A glutamate projecting from a helix, within reach of both antibody chains, is the most distinctive residue of this site on a UspA domain-containing protein from Pseudomonadota. Other acidic side chains cluster beside it, and the helix continues into an alanine-rich stretch. The binder is an antibody Fv. All structures and outcomes described here are model predictions, and none comes from an experiment.

Target sequence: MSKLILVPVDGSEHSQKAIEFAADWAKTHDGKLHLLHVPEPMTGDEVLVMGGASLTLHATREELEEAGNAILAAAVDVAKSTGQEHVETSLVIGDPAHKIVAKADELNADMIVLGTRGLGEWKSLMLGSVSHKVMQLAHCSCVTVR

Starting Fv: VH: DVQLQESGPSLVKPSQTLSLTCSVTGDSIEFIIWSWIRKFPGNRLEYMGYVGFWSYTKYNPSLKSRISITRDTSKNQYYLDLNSVTTEDTATYYCANFFLYYWGQGTLVTVSA VL: DIVLTQSPATLSVTPGNSVSLSCRASQSISSRLHWYQQKSHESPRLLIKAASIRLSGIPSRFSGSGSGTDFTLSINSVETEDFGMYFCQQSKQLPYTFGGGTKLEIK

Numbering is sequential along each chain. Binder residues carry the prefix VH or VL, and unprefixed residues belong to the target. The central glutamate is E66, with E62, E63 and E65 nearby. Each design is compared with the parent sequence, the best found up to that point.

## Design 1: VH Y56L

VH Y56, in CDR-H2, lies against A73, A74 and D77 on the helix. With leucine in its place, predicted binding is greatly reduced, and the complex cannot be modelled reliably. A flat ring probably covers this alanine surface better than a shorter, branched side chain.

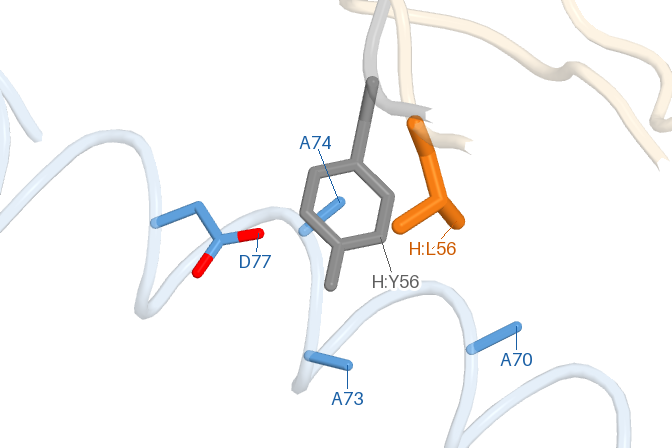
VH Y56L near target A73, A74 and D77, with the old side chain gray, the new one orange and target residues blue. These views use one predicted model apiece and draw its polar contacts as dashes; the discussion ignores those that don't recur across predictions.

## Design 2: VH F99N

In CDR-H3, VH F99 rests against L55, E63 and E66. The asparagine variant is a much poorer predicted binder. It forms hydrogen bonds to E63 and the backbone of L57 and H58, but the pose shifts and VH F98 leaves E66 and A70. The new polar bonds apparently do not make up for the disturbed packing in this setting.

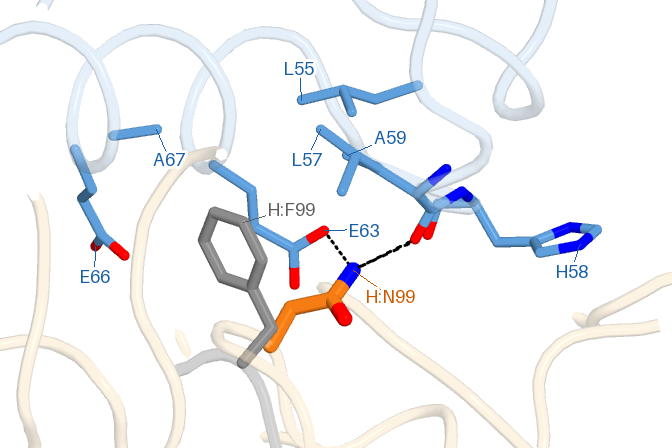
VH F99N with target L55, L57, H58, E63 and E66.

## Design 3: VH F98K

The neighboring VH F98 contacts E66 and A70. Lysine here is computed to be strongly unfavorable, leaving no dependable pose. Although a positive charge might seem to suit E66, the position probably needs a ring against the helix.

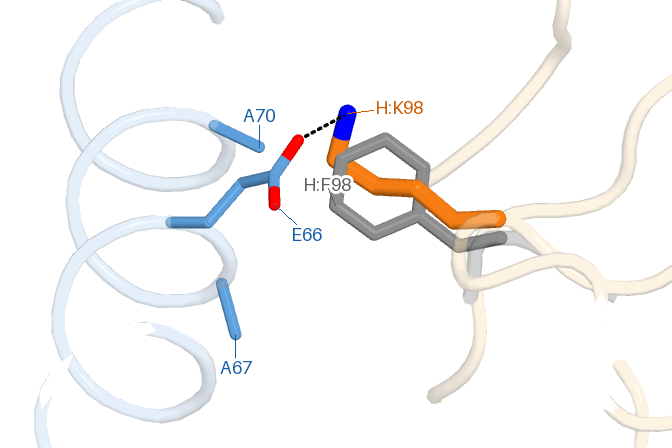
VH F98K beside target E66, A67 and A70.

## Design 4: VH Y102D and VL S91N

VH Y102 has no lasting target contact, while VL S91 in CDR-L3 hydrogen-bonds to E66. The double mutant underperforms in silico. VH D102 also stays clear of the target and VL N91 only grazes E66, although VL R32 gains a salt bridge to it. Either the lost hydrogen bond or the extra negative charge facing an acidic site could be responsible.

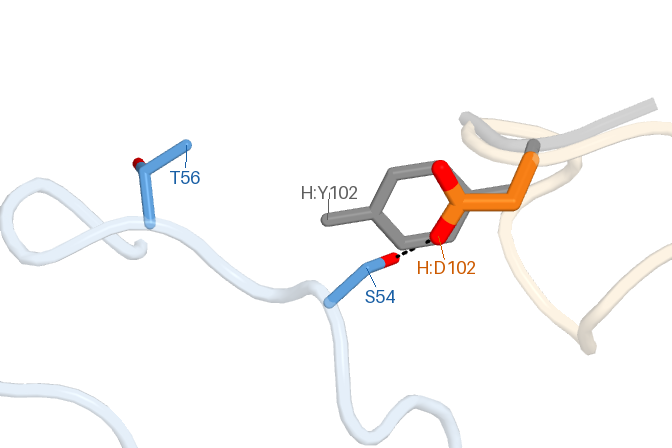
VH Y102D near target S54 and T56.

## Design 5: VH I32S, F53Y and F99N with VL A50D

VH I32 touches A53, VH F53 meets G11, I71 and A74, and VH F99 contacts L55, E63 and E66. VL A50 just reaches T60. Predicted binding is essentially unchanged, and the parent sequence stays.

VH Y53 keeps G11 and I71, while VH S32 and VH N99 make only faint contacts. VL D50 hydrogen-bonds to T60 but sits near the like charge of E63. Since VH F99N is costly alone, its partners seem to compensate, though the contacts do not show how.

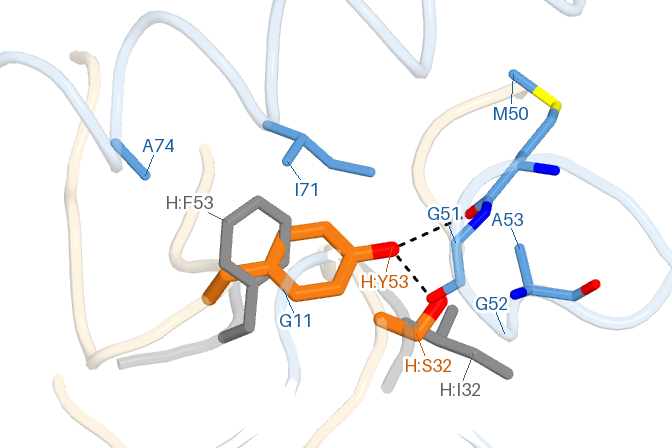
VH F53Y and I32S with target G11, G51, G52, A53, I71 and A74.

## Design 6: VH I33L, F98L, F99Q and Y101S

VH I33 brushes A70, VH F98 and VH F99 together cover L55, E63, E66 and A70, and VH Y101 hydrogen-bonds to E63. Replacing them all sharply reduces predicted binding, and no reliable pose emerges. Stripping so much aromatic surface from CDR-H3 is a plausible cause, but no single mutation can be blamed.

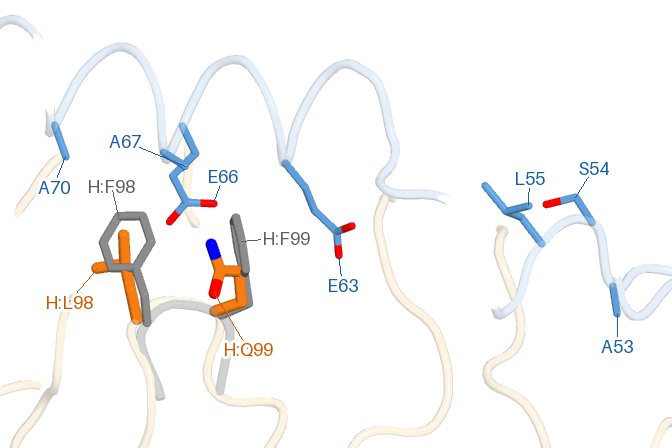
VH F99Q and F98L facing target L55, E63, E66 and A70.

## Design 7: VL Y96K

VL Y96, in CDR-L3, makes only marginal contact with E66. Lysine improves predicted binding, and this design becomes the parent sequence. VL K96 forms a salt bridge with E66, which probably outweighs the loss of packing between VH I32 and A53. Unlike the lysine of design 3, this one adds a charge partner without displacing a ring that packs against the target.

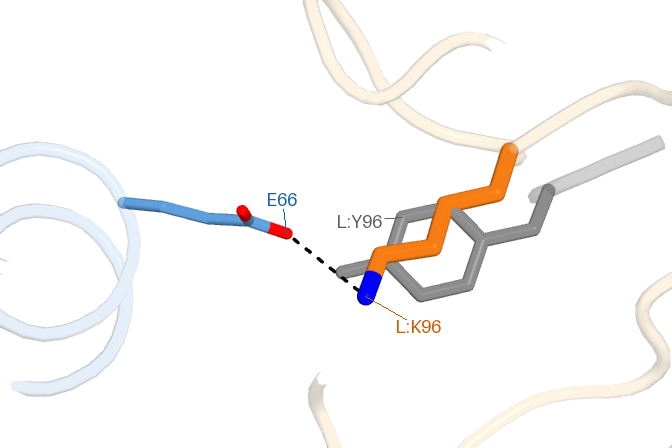
VL Y96K next to target E66.

## Design 8: VH I32G and W54F

VH I32 now only skims G52 and A53. VH W54 fills a pocket lined by G11, S12, Q16, I19, A74, A75 and V78, and hydrogen-bonds to the backbone of G11 and S12. The pair outperforms the parent sequence in silico, and both mutations are carried forward.

VH F54 gives up S12 and the hydrogen bonds but retains the rest of the pocket. VH G32 lies lightly against G51, while VH D27 and VH W34 gain contacts with G52 and G51. Removing a side chain may let CDR-H1 approach this glycine-rich loop, although this design alone cannot separate the mutations.

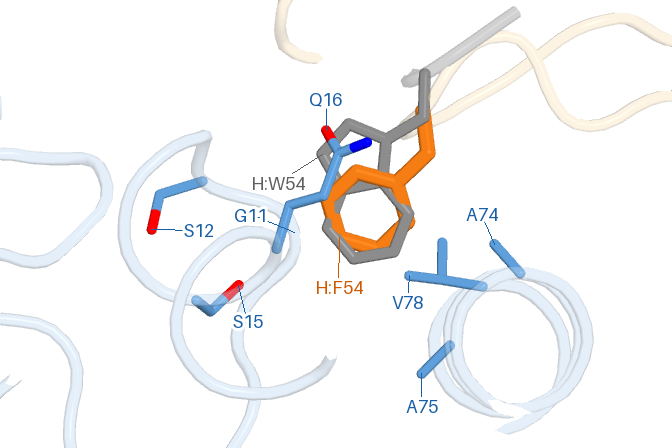
VH W54F among target G11, S12, Q16, A74, A75 and V78.

## Design 9: VH E30S, F53M and Y56W with VL K49Y

VH E30 sits near the like-charged E13, VH F53 contacts G11, M50 and I71, and VH Y56 covers A73, A74 and D77. The framework residue VL K49 forms a salt bridge with E63. The result is a far poorer predicted binder whose placement is uncertain. Any relief of repulsion at E13 may be outweighed by the lost salt bridge or the altered CDR-H2 side chains.

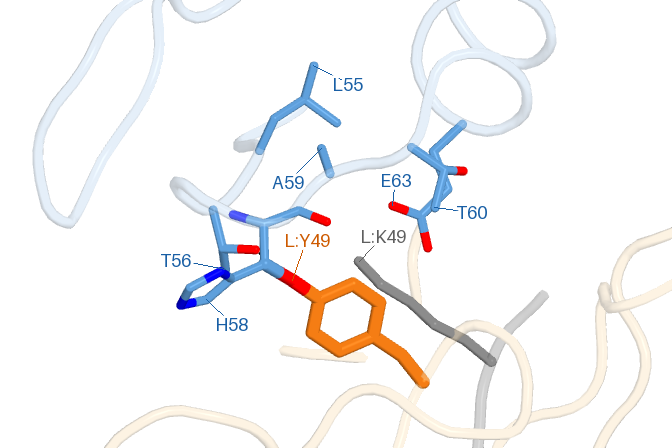
VL K49Y near target H58, T60 and E63.

## Design 10: VH Y50D and Y101H with VL K49H and K96Y

VH Y50 grazes A70, and VH Y101 touches L55 and hydrogen-bonds to E63. VL K49 and VL K96 form salt bridges with E63 and E66, respectively. Predicted binding falls steeply.

VL H49 and VL Y96 offer those glutamates only hydrogen bonds, VH H101 keeps L55 but not E63, and VH D50 makes no stable contact. Trading lysines for largely neutral groups while adding an aspartate probably spoils the charge match. Design 7 supports a role for the lost VL K96.

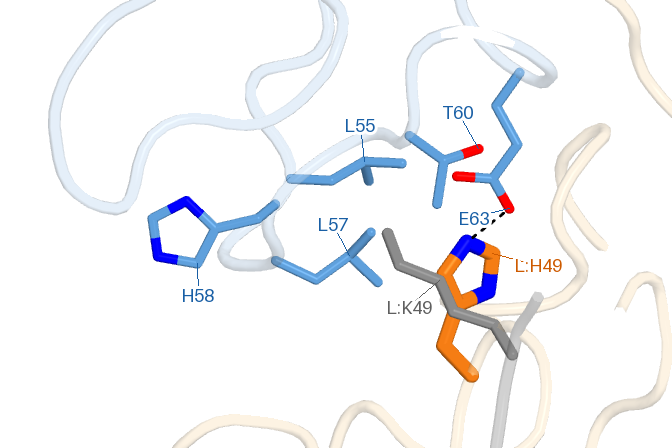
VL K49H with target L57, H58 and E63.

## Design 11: VH D27Q, W34T, N97S and F98W

VH D27 and VH W34 contact G52 and G51, VH N97 lightly touches the same region, and VH F98 spans E66 and A70. The combination is computed to be unfavorable. VH W98 gains a hydrogen bond to E66 but leaves A70, and the other new side chains make little or no contact. Looser packing along both loop and helix may explain the decline.

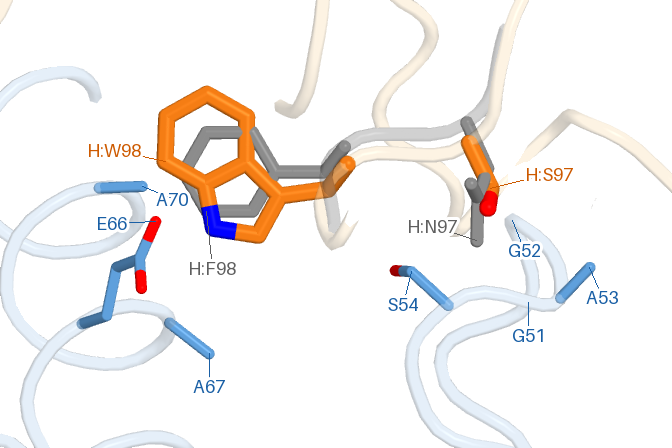
VH F98W and N97S near target G51, A53, E66 and A70.

## Design 12: VH Y101S

VH Y101 lies against L55 and hydrogen-bonds to E63. Serine leaves predicted binding about where it was and is not retained. It scarcely reaches L55 and loses the bond to E63, and the CDR-H1 contacts with G51 and G52 also lapse. These interactions appear dispensable here, perhaps in part because VL K49 still engages E63.

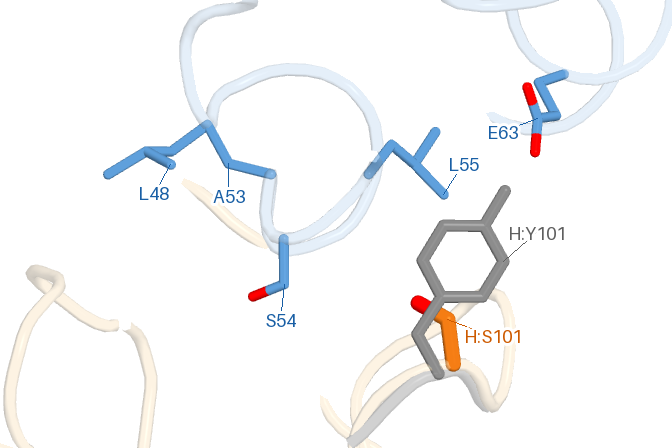
VH Y101S beside target L55 and E63.

## Design 13: VH D27R, I33Y, F53R and Y102K

VH D27 contacts G52, VH I33 skims G51 and A70, and VH F53 meets G11, M50 and I71. VH Y102 touches A53 and hydrogen-bonds to the backbone of S54. This design underperforms severely in silico, with no trustworthy pose. The new positive charges replace residues facing uncharged parts of the target, so they may be buried without partners, and VH Y33 may add crowding.

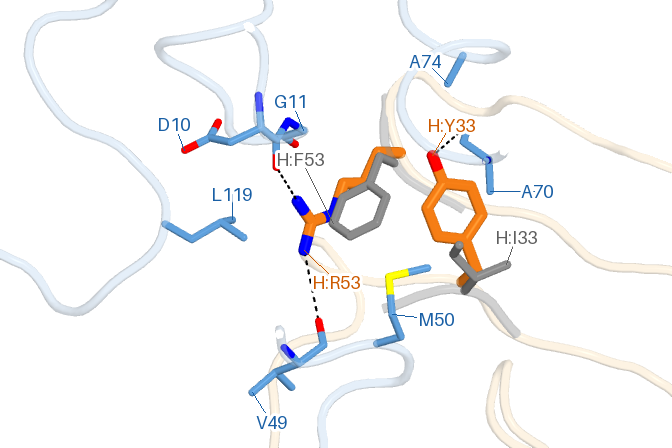
VH F53R and I33Y near target G11, M50, A70 and A74.

## Design 14: VH F99L

In the parent sequence, VH F99 contacts L48, M50, E63 and E66. Leucine makes no clear difference to predicted binding, so the parent sequence stands. VH L99 loses L48 and M50 but still lies against both glutamates. A nonpolar side chain without a ring seems sufficient here.

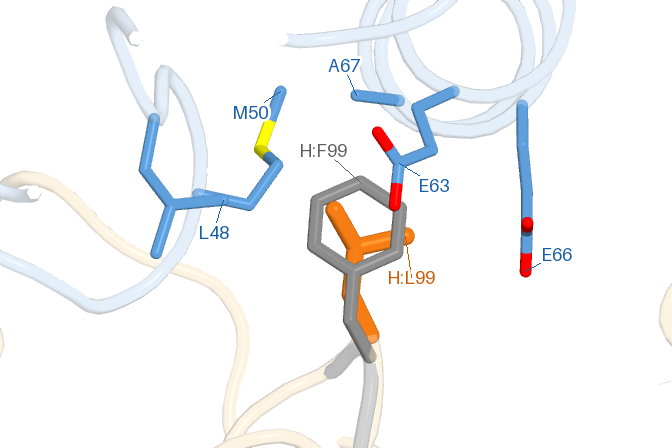
VH F99L with target L48, M50, E63 and E66.

## Design 15: VH F54W

VH F54 occupies the pocket formed by G11, Q16, I19, A74, A75 and V78. Restoring tryptophan gives a comparable predicted binder, and phenylalanine is kept. The backbone hydrogen bonds to G11 and S12 return without evident benefit, suggesting that filling the pocket matters more. By inference, the gain in design 8 owes more to VH I32G.

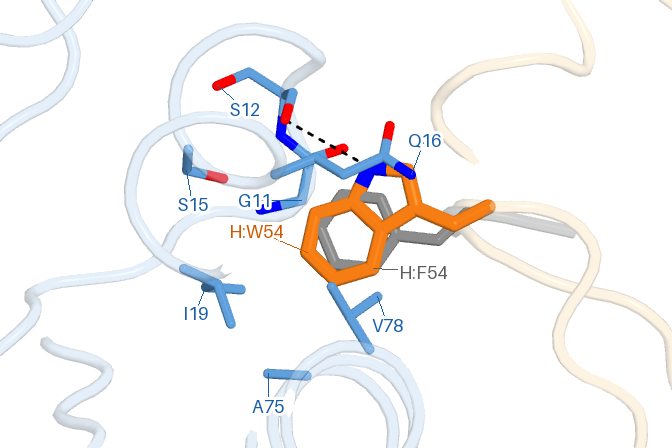
VH F54W among target G11, S12, Q16, I19 and V78.

## Design 16: VH F31N, F53V and F99L with VL L55I

VH F31 touches L119, VH F53 meets G11, M50 and I71, and VH F99 contacts L48, M50, E63 and E66. VL L55 has no persistent target contact. Predicted binding is improved, and all four mutations enter the parent sequence.

VH N31 keeps L119 and adds G51, VH V53 retains G11 and I71, and VH L99 lies against target L55, E63 and E66. VL I55 remains out of contact, while VH F98 gains A67. Smaller side chains may let the loops settle more closely, but the credit cannot be assigned, and VH F99L alone is neutral.

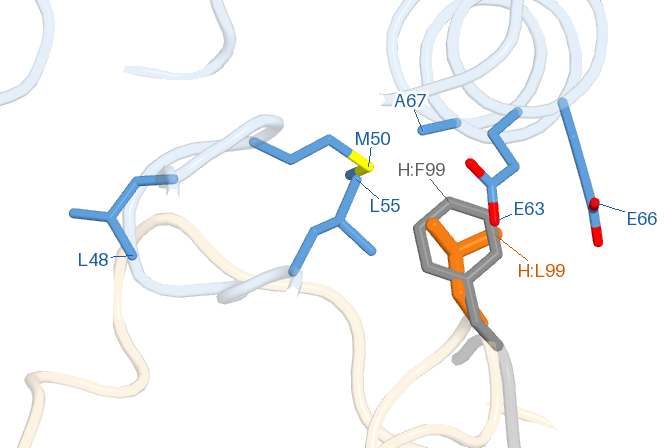
VH F99L with target L55, E63, E66 and A67.

## Design 17: VH Y56L and VL S91P

VH Y56 still covers A73, A74 and D77, while VL S91 now only brushes E66. The pair is computed to be highly unfavorable and is discarded. VH L56 and VL P91 touch the same residues as before, though VL R32 loses its salt bridge to E65. These contacts hardly explain so large a drop. Proline may strain CDR-L3, but design 1 suggests that losing the tyrosine could suffice.

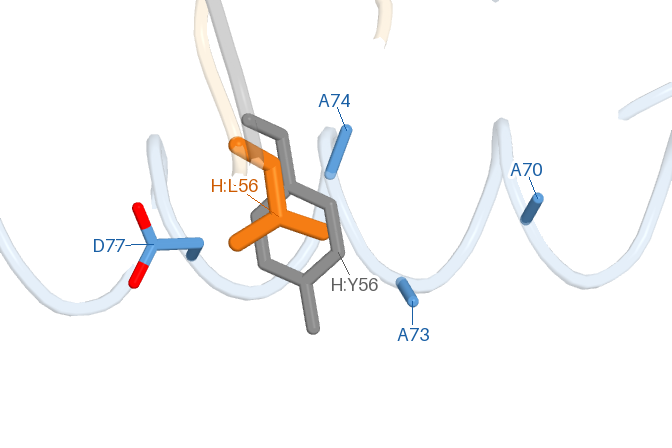
VH Y56L against target A73, A74 and D77.

## What the target wants

Design 16 is the best overall, a far better predicted binder than the starting Fv, with a confidently modelled interface. It carries VH F31N, I32G, F53V, W54F and F99L, together with VL L55I and Y96K.

Final Fv: VH: DVQLQESGPSLVKPSQTLSLTCSVTGDSIENGIWSWIRKFPGNRLEYMGYVGVFSYTKYNPSLKSRISITRDTSKNQYYLDLNSVTTEDTATYYCANFLLYYWGQGTLVTVSA VL: DIVLTQSPATLSVTPGNSVSLSCRASQSISSRLHWYQQKSHESPRLLIKAASIRISGIPSRFSGSGSGTDFTLSINSVETEDFGMYFCQQSKQLPKTFGGGTKLEIK

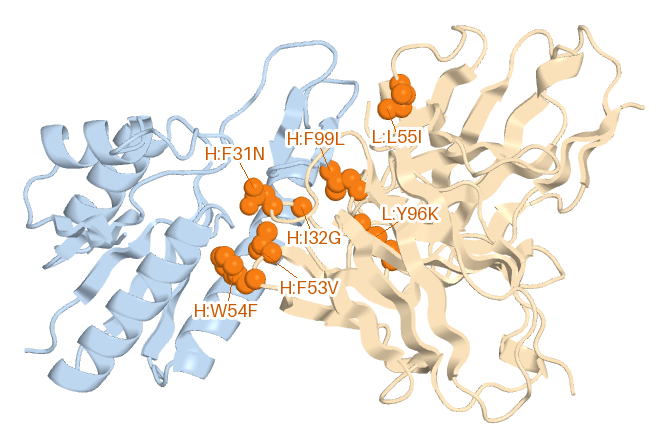
The final complex, with the target pale blue, the binder pale orange and side chains that differ from the start as orange spheres.

The predictions favor positive charges placed directly opposite the helix glutamates. VL K96 pairs with E66, the one gain traced to a mutation made alone, while VL K49 pairs with E63 and VL R32 with E65.

They also favor aromatic rings along the helix: tyrosine at VH 56 over A73, A74 and D77, phenylalanine at VH 98 over E66, A67 and A70, and phenylalanine or tryptophan at VH 54 in the pocket by I19 and V78. Phenylalanine or leucine serves at VH 99. Smaller residues are accommodated at VH 31, 32 and 53, and the tyrosine at VH 101 is optional.

The mutations to avoid, according to the predictions, are leucine at VH 56, lysine at VH 98 and asparagine on its own at VH 99. Designs that remove the VL lysines or put positive charges against uncharged surface also fare poorly, though always with other mutations present. Extra hydrogen bonds do not by themselves improve predicted binding, which appears to depend more on well-fitted packing and correctly placed charge.